Engineer: The target is a DUF4258 domain-containing protein from Bacillota, possibly a single domain of it, and the binder is an antibody Fv.

Target sequence: MLFDIDDIRRALQEDNIQWSGHVLTRMQQREIKVKDVIKCVLSGEIIEYYSSDYPFPSCLIAGRCDNDKVLHVVCSLGEGNVWMITAYYPNTNEWLEDFKTRRR

Starting binder: VH: EVQLQQSGPELVKPGASVKVSCKASGYTFTDYDIYWVKQSHGKSLEWIGYIDPYDGVTSYNQKFKGKATLTVDKSSSTAFMHLNSLTSEDSAVYYCARALSLRVRAFAYWGQGTSVTVSS VL: DIVLTQSPASLAVSLGQRATISCKASQSLFWSGASSLNWYQQKPGQPPKLLIYAASQLQSAIPARFSGSGSGTDFTLNIHPVQEEDAATYYCQQSFSDPQTFGGGTKLEIK

Modelled complex:
Amino acid sequence: MLFDIDDIRRALQEDNIQWSGHVLTRMQQREIKVKDVIKCVLSGEIIEYYSSDYPFPSCLIAGRCDNDKVLHVVCSLGEGNVWMITAYYPNTNEWLEDFKTRRR
Amino acid sequence: EVQLQQSGPELVKPGASVKVSCKASGYTFTDYDIYWVKQSHGKSLEWIGYIDPYDGVTSYNQKFKGKATLTVDKSSSTAFMHLNSLTSEDSAVYYCARALSLRVRAFAYWGQGTSVTVSS
Amino acid sequence: DIVLTQSPASLAVSLGQRATISCKASQSLFWSGASSLNWYQQKPGQPPKLLIYAASQLQSAIPARFSGSGSGTDFTLNIHPVQEEDAATYYCQQSFSDPQTFGGGTKLEIK
Repeated sequence: MLFDIDDIRRALQEDNIQWSGHVLTRMQQREIKVKDVIKCVLSGEIIEYYSSDYPFPSCLIAGRCDNDKVLHVVCSLGEGNVWMITAYYPNTNEWLEDFKTRRR
Repeated sequence: EVQLQQSGPELVKPGASVKVSCKASGYTFTDYDIYWVKQSHGKSLEWIGYIDPYDGVTSYNQKFKGKATLTVDKSSSTAFMHLNSLTSEDSAVYYCARALSLRVRAFAYWGQGTSVTVSS
Repeated sequence: DIVLTQSPASLAVSLGQRATISCKASQSLFWSGASSLNWYQQKPGQPPKLLIYAASQLQSAIPARFSGSGSGTDFTLNIHPVQEEDAATYYCQQSFSDPQTFGGGTKLEIK
């Protein structure tokens, strides 16, 4: 049983979003702000699921942030919280121009 | 199957540099960090740092800042660790490793190790 | 840096008996429903092999005689029944925060 983007957005609306020092460090290195991650989740869609992640399944969200830039956010949903795992700006070396389809 | 294949042993003089390679196969190279670990003979393991092949961001153990430099070549799916200004303290086996998953950062996959010996 | 203290430094266990190895962390490793404490086996001339992740989760292809327990700061690796091929050095490792750190190791010998 997989969650959908609305499940994630409900947890976000309830301020049940959790950050680790690791994810915040990665965001700083990539010049990604908390507001960008939130905008991505609110505007975006789940493009991949990682259902075997422990202890909670995780997913990749593609969405837009400031300046109409696309952001990728990886997070888990569990125990009523969204747990942020990583975030990055996709590029066309690894993704097609829609930033939702892997270049293979 | 995920595999990490490291370059062969190195015998070098003090003050020299060495570049250890770690070629990854069996998975999408840019999706996972490559970690590096040092093990001096008969001693425990020391975490050196990691590189994210996606965009080259790195994190280093403070102990190894200035000693180790991590890079990747995406086209060959190969990670590199450069050790400079070698001394006998740098003699060790060096491993590359990959985590089990994006969320579980236990090292499920290891290279076979590269022995670096610094001798006068 | 999070310090991991393993005990004992070495132990000898008779074939078929139980080996118990302790790892204590200098701070809690619990976040997001799991404790990020992992266990490795290492034999001479080989890289470490992951046995247990997230304190108690058995890695694929690892025999069920290996088990992990604990949460927060106090963790235990159990091997029961001990077999001859279990002679090795065992390390705990925390993957909770950077820099990740390892315990000092425990050498297991079979009597």

What is the site like?

Analyst: It spans a helical stretch with His22, Arg26, Gln29 and Arg30, strands carrying Trp83 and Ile85, and loops with Asp53, Tyr54 and Glu94. Numbering is sequential along each chain, not a standard antibody scheme. All structures here are models, and every binding effect is computed from them rather than measured.

Engineer: What does heavy-chain threonine 58 to asparagine do?

Analyst: It is predicted to be neutral, so the starting design remains the incumbent. This CDR-H2 residue hydrogen-bonds to target Gln29 through its backbone, which asparagine does equally well.

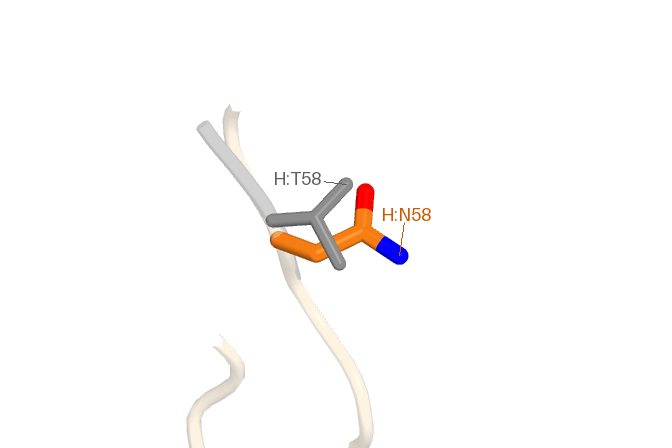
Heavy-chain threonine 58 to asparagine, with the old side chain gray and the new one orange; target residues, blue in these close-ups, are too distant to appear. The close-ups each come from a single predicted structure, whose polar contacts are dashed; a bond that most other predictions lack is treated as absent in the text.

Engineer: And that mutation together with light-chain tyrosine 53 to arginine?

Analyst: The pair is predicted to be tolerated, without displacing the incumbent. Heavy-chain Asn58 keeps the backbone bond. Light-chain Tyr53, in the framework, rests against target Tyr54, while arginine finds no lasting partner, so that aromatic contact seems dispensable.

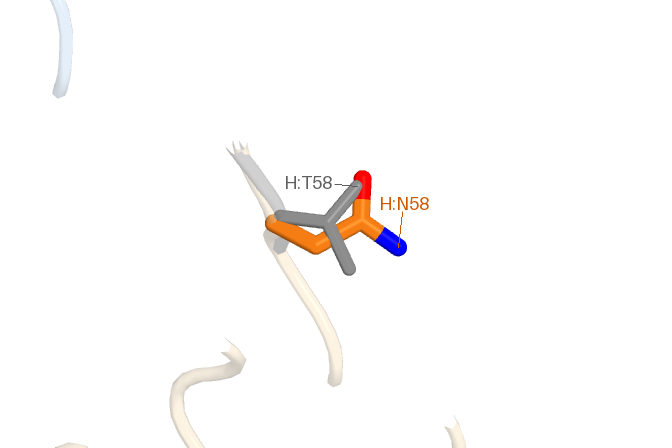
Heavy-chain threonine 58 to asparagine in the double mutant, with no target residue in range.

Engineer: What about light-chain serine 36 to glutamate?

Analyst: Predicted binding is stronger, and this mutant becomes the incumbent. Neither side chain at this CDR-L1 position steadily touches the target. Light-chain Trp31 gains packing on target Trp19, while heavy-chain Arg103 loses contacts with target Tyr54, Pro55 and Ser76. The effect may be indirect; the contacts don't settle it.

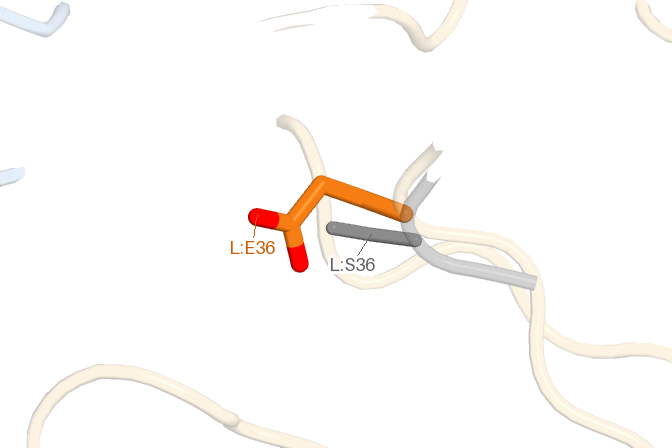
Light-chain serine 36 to glutamate, with no target residue close enough to draw.

Engineer: Heavy-chain aspartate 55 to serine?

Analyst: That is predicted to be severely damaging. The CDR-H2 aspartate forms a salt bridge with target Arg30, whereas serine, short and uncharged, holds nothing. Heavy-chain Asp52 also loses its bridge to target Arg26, suggesting that the disruption spreads along the loop.

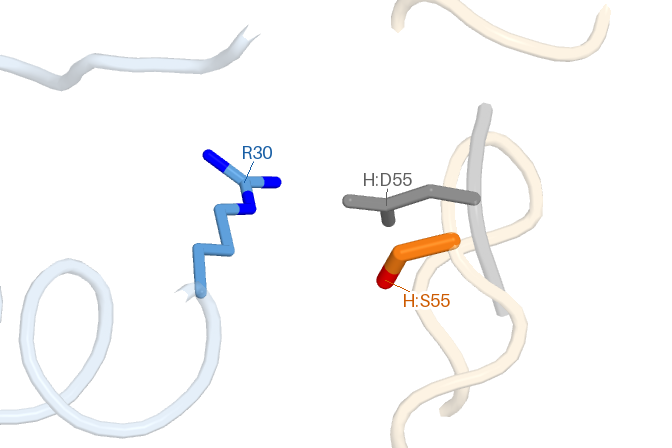
Heavy-chain aspartate 55 to serine, beside target Arg30.

Engineer: How does heavy-chain arginine 105 to isoleucine fare?

Analyst: The predicted effect is negative. The arginine, in CDR-H3, lies against target His22 and hydrogen-bonds to it. Isoleucine has neither the reach nor the polar tip, and a new bond from the light-chain Phe96 backbone to that histidine apparently cannot compensate.

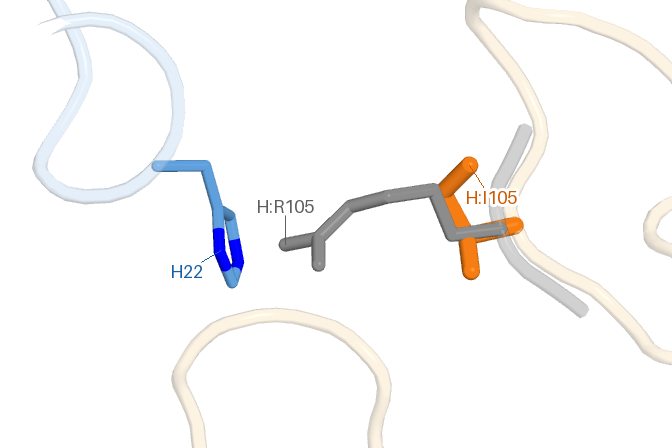
Heavy-chain arginine 105 to isoleucine, with target His22.

Engineer: And heavy-chain valine 57 to glutamine?

Analyst: Predicted binding is weaker. Both residues pack against target Gln29 from CDR-H2, and glutamine even adds a hydrogen bond. That bond may not repay the cost of immobilizing a flexible side chain and stripping away its water.

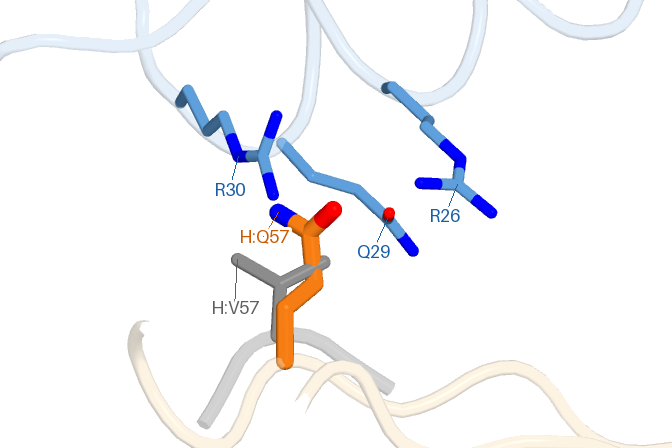
Heavy-chain valine 57 to glutamine, among target Arg26, Gln29 and Arg30.

Engineer: What happens with heavy-chain aspartate 55 to glutamate?

Analyst: It is predicted to be strongly deleterious. The salt bridge to target Arg30 survives, but heavy-chain Thr58 loses its bond to target Gln29, and heavy-chain Tyr50 and Tyr54 come away from target His22 and Glu94, respectively. The extra methylene probably displaces the loop, so charge alone is insufficient.

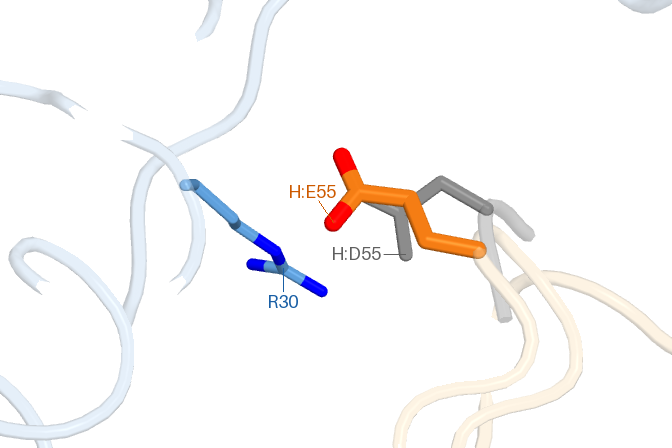
Heavy-chain aspartate 55 to glutamate, next to target Arg30.

Engineer: Heavy-chain aspartate 52 to alanine?

Analyst: This is predicted to be advantageous, and it joins light-chain Glu36 in the incumbent. The CDR-H2 aspartate bridges target Arg26 and Arg30, while alanine only grazes the latter, so the contacts don't explain the gain. Heavy-chain Asp33 and Asp55 already serve those arginines, and another carboxylate there may cost more in crowding and desolvation than it returns.

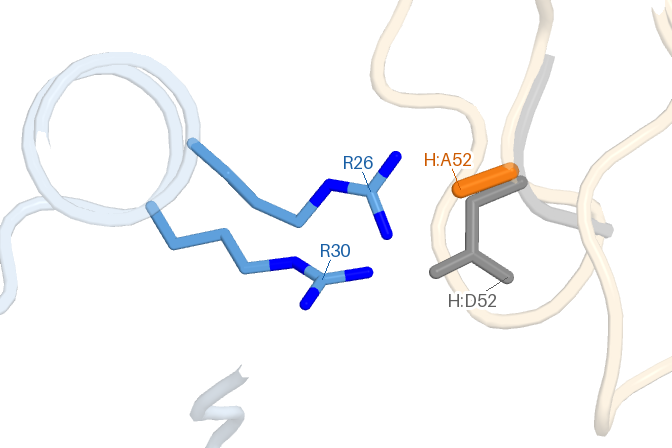
Heavy-chain aspartate 52 to alanine, with target Arg26 and Arg30.

Engineer: What of heavy-chain threonine 30 to leucine with light-chain serine 32 to phenylalanine?

Analyst: Together they are predicted to be damaging. In CDR-H1, leucine keeps threonine's packing on target Glu94 but cannot hydrogen-bond to it. In CDR-L1, phenylalanine extends serine's contact with target Trp83 to Phe56 and Asn81. Either the lost bond or the added bulk could be responsible.

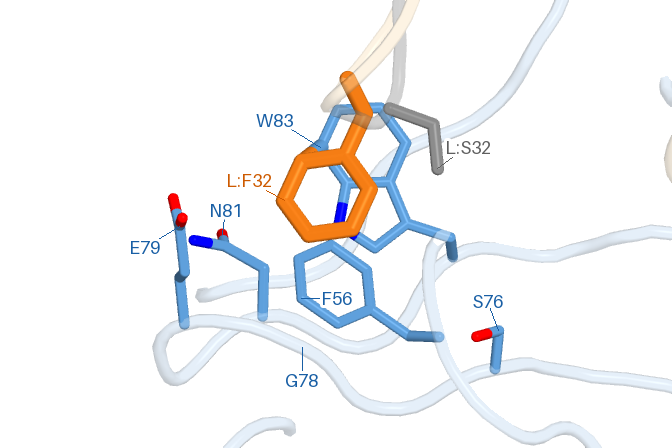
Light-chain serine 32 to phenylalanine, near target Phe56, Asn81 and Trp83.

Engineer: And heavy-chain serine 101 to tyrosine with light-chain serine 32 to tryptophan?

Analyst: The pair's predicted effect is negative. In CDR-H3, tyrosine trades a hydrogen bond to target Asp53 for packing on Ser52 and Asp53. The tryptophan spreads across target Phe56, Gly78 and Trp83. Broader contact brings no predicted benefit, though the blame cannot be divided.

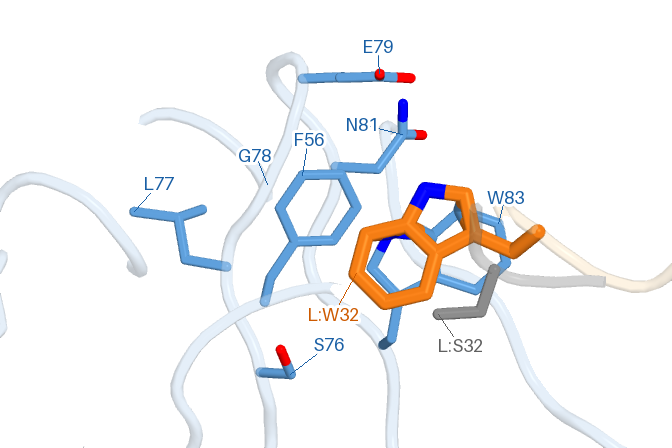
Light-chain serine 32 to tryptophan, with target Phe56, Gly78 and Trp83.

Engineer: Heavy-chain threonine 30 to leucine with heavy-chain tyrosine 50 to methionine?

Analyst: Predicted binding is about the same, so the incumbent stays. Leucine again drops the bond to target Glu94. Methionine, in CDR-H2, still packs on target Arg26 but gives up tyrosine's hydrogen bond to it and contact with target His22. Light-chain Asp98 replaces heavy-chain Asp33 in bridging that arginine, perhaps offsetting the losses. This hints that phenylalanine was the trouble in the earlier leucine mutant.

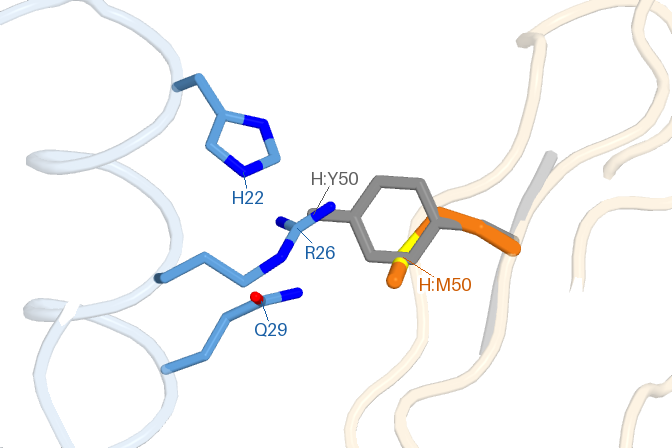
Heavy-chain tyrosine 50 to methionine, facing target His22, Arg26 and Gln29.

Engineer: How about heavy-chain threonine 30 to arginine?

Analyst: It is predicted to be deleterious. Arginine turns the hydrogen bond with target Glu94 into a salt bridge, but also brings positive charge close to target Arg102. That repulsion, plus a lost bond from heavy-chain Tyr54 to target Asn91, plausibly outweighs the gain.

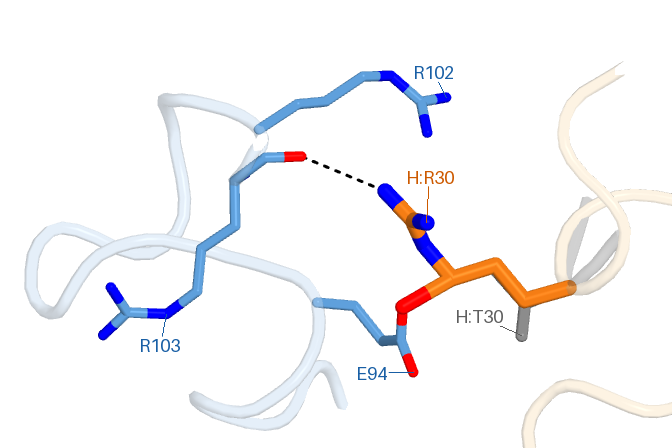
Heavy-chain threonine 30 to arginine, with target Glu94, Arg102 and Arg103.

Engineer: Heavy-chain aspartate 55 to asparagine?

Analyst: Predicted binding is much weaker. Asparagine has aspartate's size without its charge, and it bonds to the backbone of target Gln29 instead of bridging Arg30. Bonds to target Glu94 and Asn91 also disappear. Shape alone seems insufficient too.

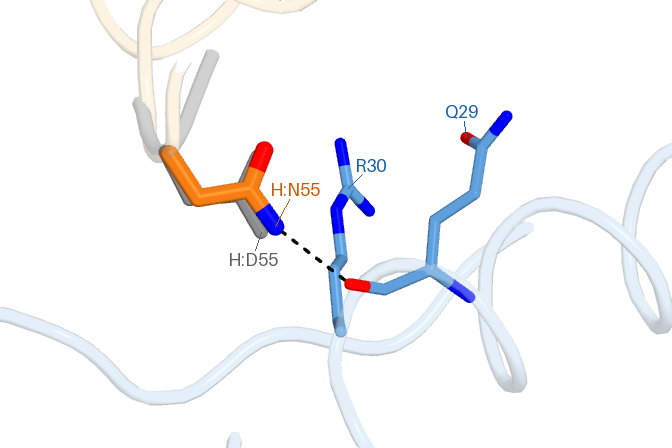
Heavy-chain aspartate 55 to asparagine near target Gln29 and Arg30, with the old binder laid onto the new pose.

Engineer: What does heavy-chain arginine 103 to leucine do?

Analyst: The predicted effect is sharply negative. This CDR-H3 arginine packs on target Ile85; leucine keeps that and adds target Asp53 and Tyr54. The contacts don't account for the drop, though positive charge near that aspartate may matter.

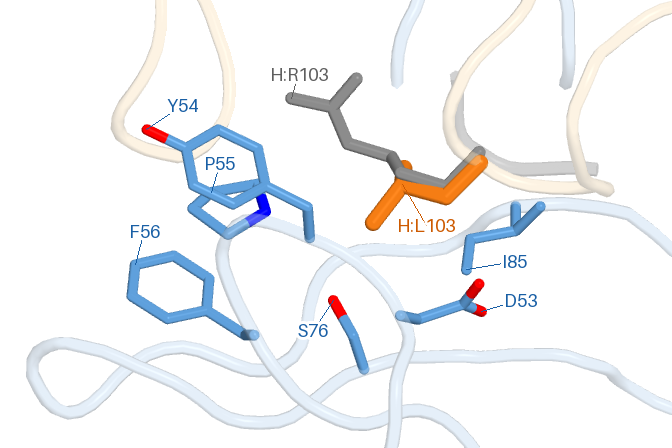
Heavy-chain arginine 103 to leucine, among target Asp53, Tyr54 and Ile85.

Engineer: And heavy-chain aspartate 33 to glutamate with light-chain serine 32 to isoleucine?

Analyst: The combination is predicted to be highly damaging. The CDR-H1 salt bridge to target Arg26 persists, as does the CDR-L1 contact with target Trp83. However, light-chain Trp31 leaves target Trp19, and light-chain Ala34 leaves target Pro55. Either larger side chain might be disturbing the fit.

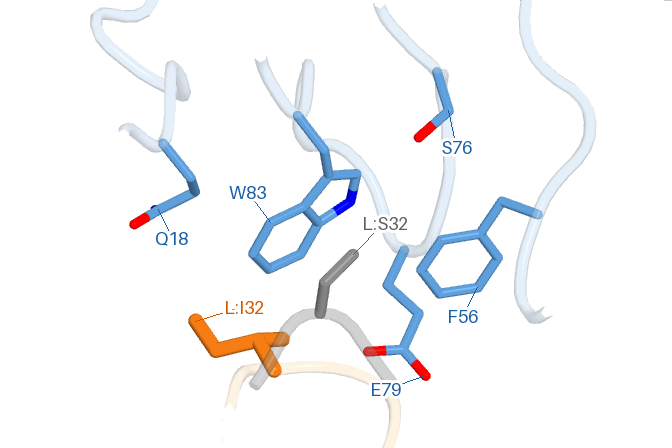
Light-chain serine 32 to isoleucine, near target Gln18, Phe56 and Trp83.

Engineer: Heavy-chain threonine 58 to asparagine with light-chain proline 99 to valine?

Analyst: They are predicted to be beneficial, and both enter the incumbent. Asparagine retains the backbone bond to target Gln29, and neither residue at the CDR-L3 position has a steady target contact. Heavy-chain Val57 gains packing on target Arg26 and Arg30, suggesting a closer fit. Asparagine alone was neutral in the starting design, but valine never appears alone, so the credit stays with the pair.

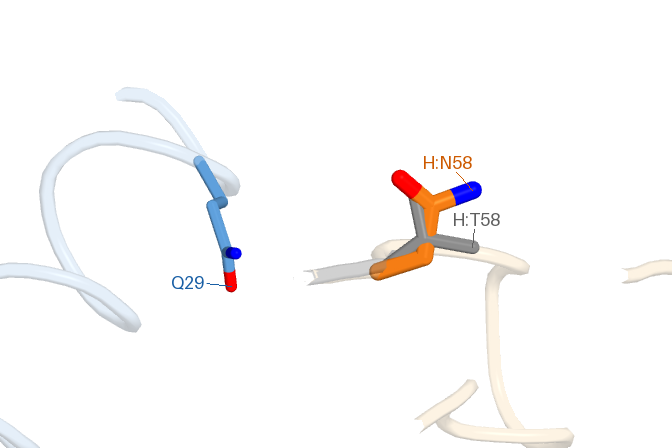
Heavy-chain threonine 58 to asparagine, beside target Gln29.

Engineer: What about heavy-chain aspartate 55 to isoleucine?

Analyst: Predicted binding is far weaker. Isoleucine still lies against target Arg30 but cannot pair with its charge, and neighboring contacts with target His22, Arg26 and Gln29 are lost. Like the other replacements, it points to a need for both aspartate's charge and its length.

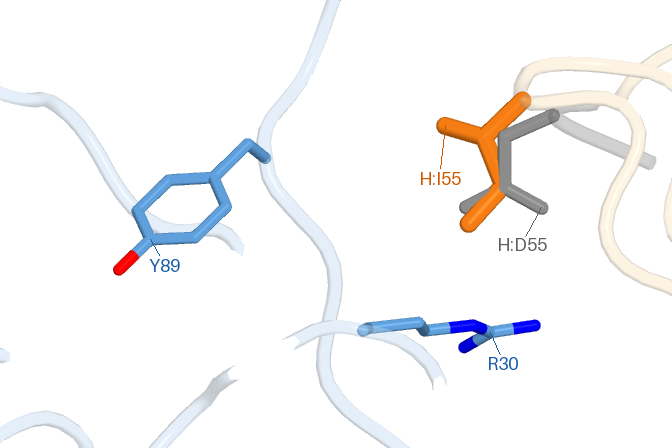
Heavy-chain aspartate 55 to isoleucine, with target Arg30 and Tyr89.

Engineer: Which design comes out best?

Analyst: The one carrying heavy-chain Ala52 and Asn58 with light-chain Glu36 and Val99. Its predicted binding is far stronger than the starting design's, and its interface is modelled with confidence.

Final binder: VH: EVQLQQSGPELVKPGASVKVSCKASGYTFTDYDIYWVKQSHGKSLEWIGYIAPYDGVNSYNQKFKGKATLTVDKSSSTAFMHLNSLTSEDSAVYYCARALSLRVRAFAYWGQGTSVTVSS VL: DIVLTQSPASLAVSLGQRATISCKASQSLFWSGASELNWYQQKPGQPPKLLIYAASQLQSAIPARFSGSGSGTDFTLNIHPVQEEDAATYYCQQSFSDVQTFGGGTKLEIK

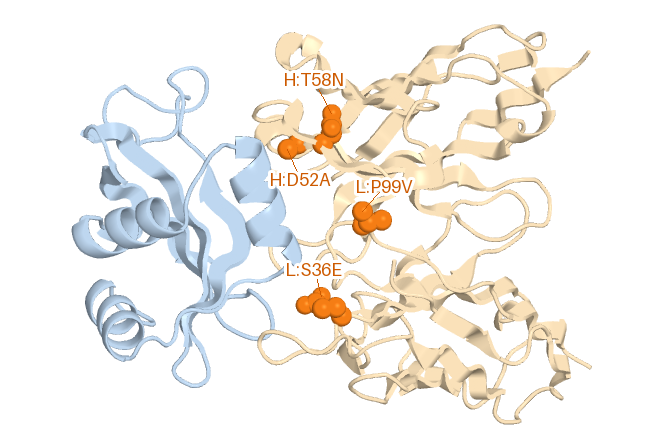
The whole final complex, with the target pale blue, the binder pale orange and side chains that differ from the start as orange spheres.

Engineer: So what does this target want from a binder?

Analyst: The predictions favor precisely placed charge: above all heavy-chain Asp55 against target Arg30, with heavy-chain Asp33 at target Arg26 and alanine rather than another acid at heavy-chain 52. They favor arginines at heavy-chain 103 and 105, against target Ile85 and His22, and compact valine at heavy-chain 57. Aromatic packing comes from heavy-chain Tyr54 on target Tyr88 and light-chain Trp31 on target Trp19 and Trp83, though neither is tested by mutation. Light-chain Glu36, and Val99 paired with heavy-chain Asn58, appear to help indirectly.

They disfavor replacing heavy-chain Asp55, even conservatively, and putting arginine at heavy-chain 30, near target Arg102. They probably also disfavor bulk at light-chain 32, although that evidence comes only from double mutants.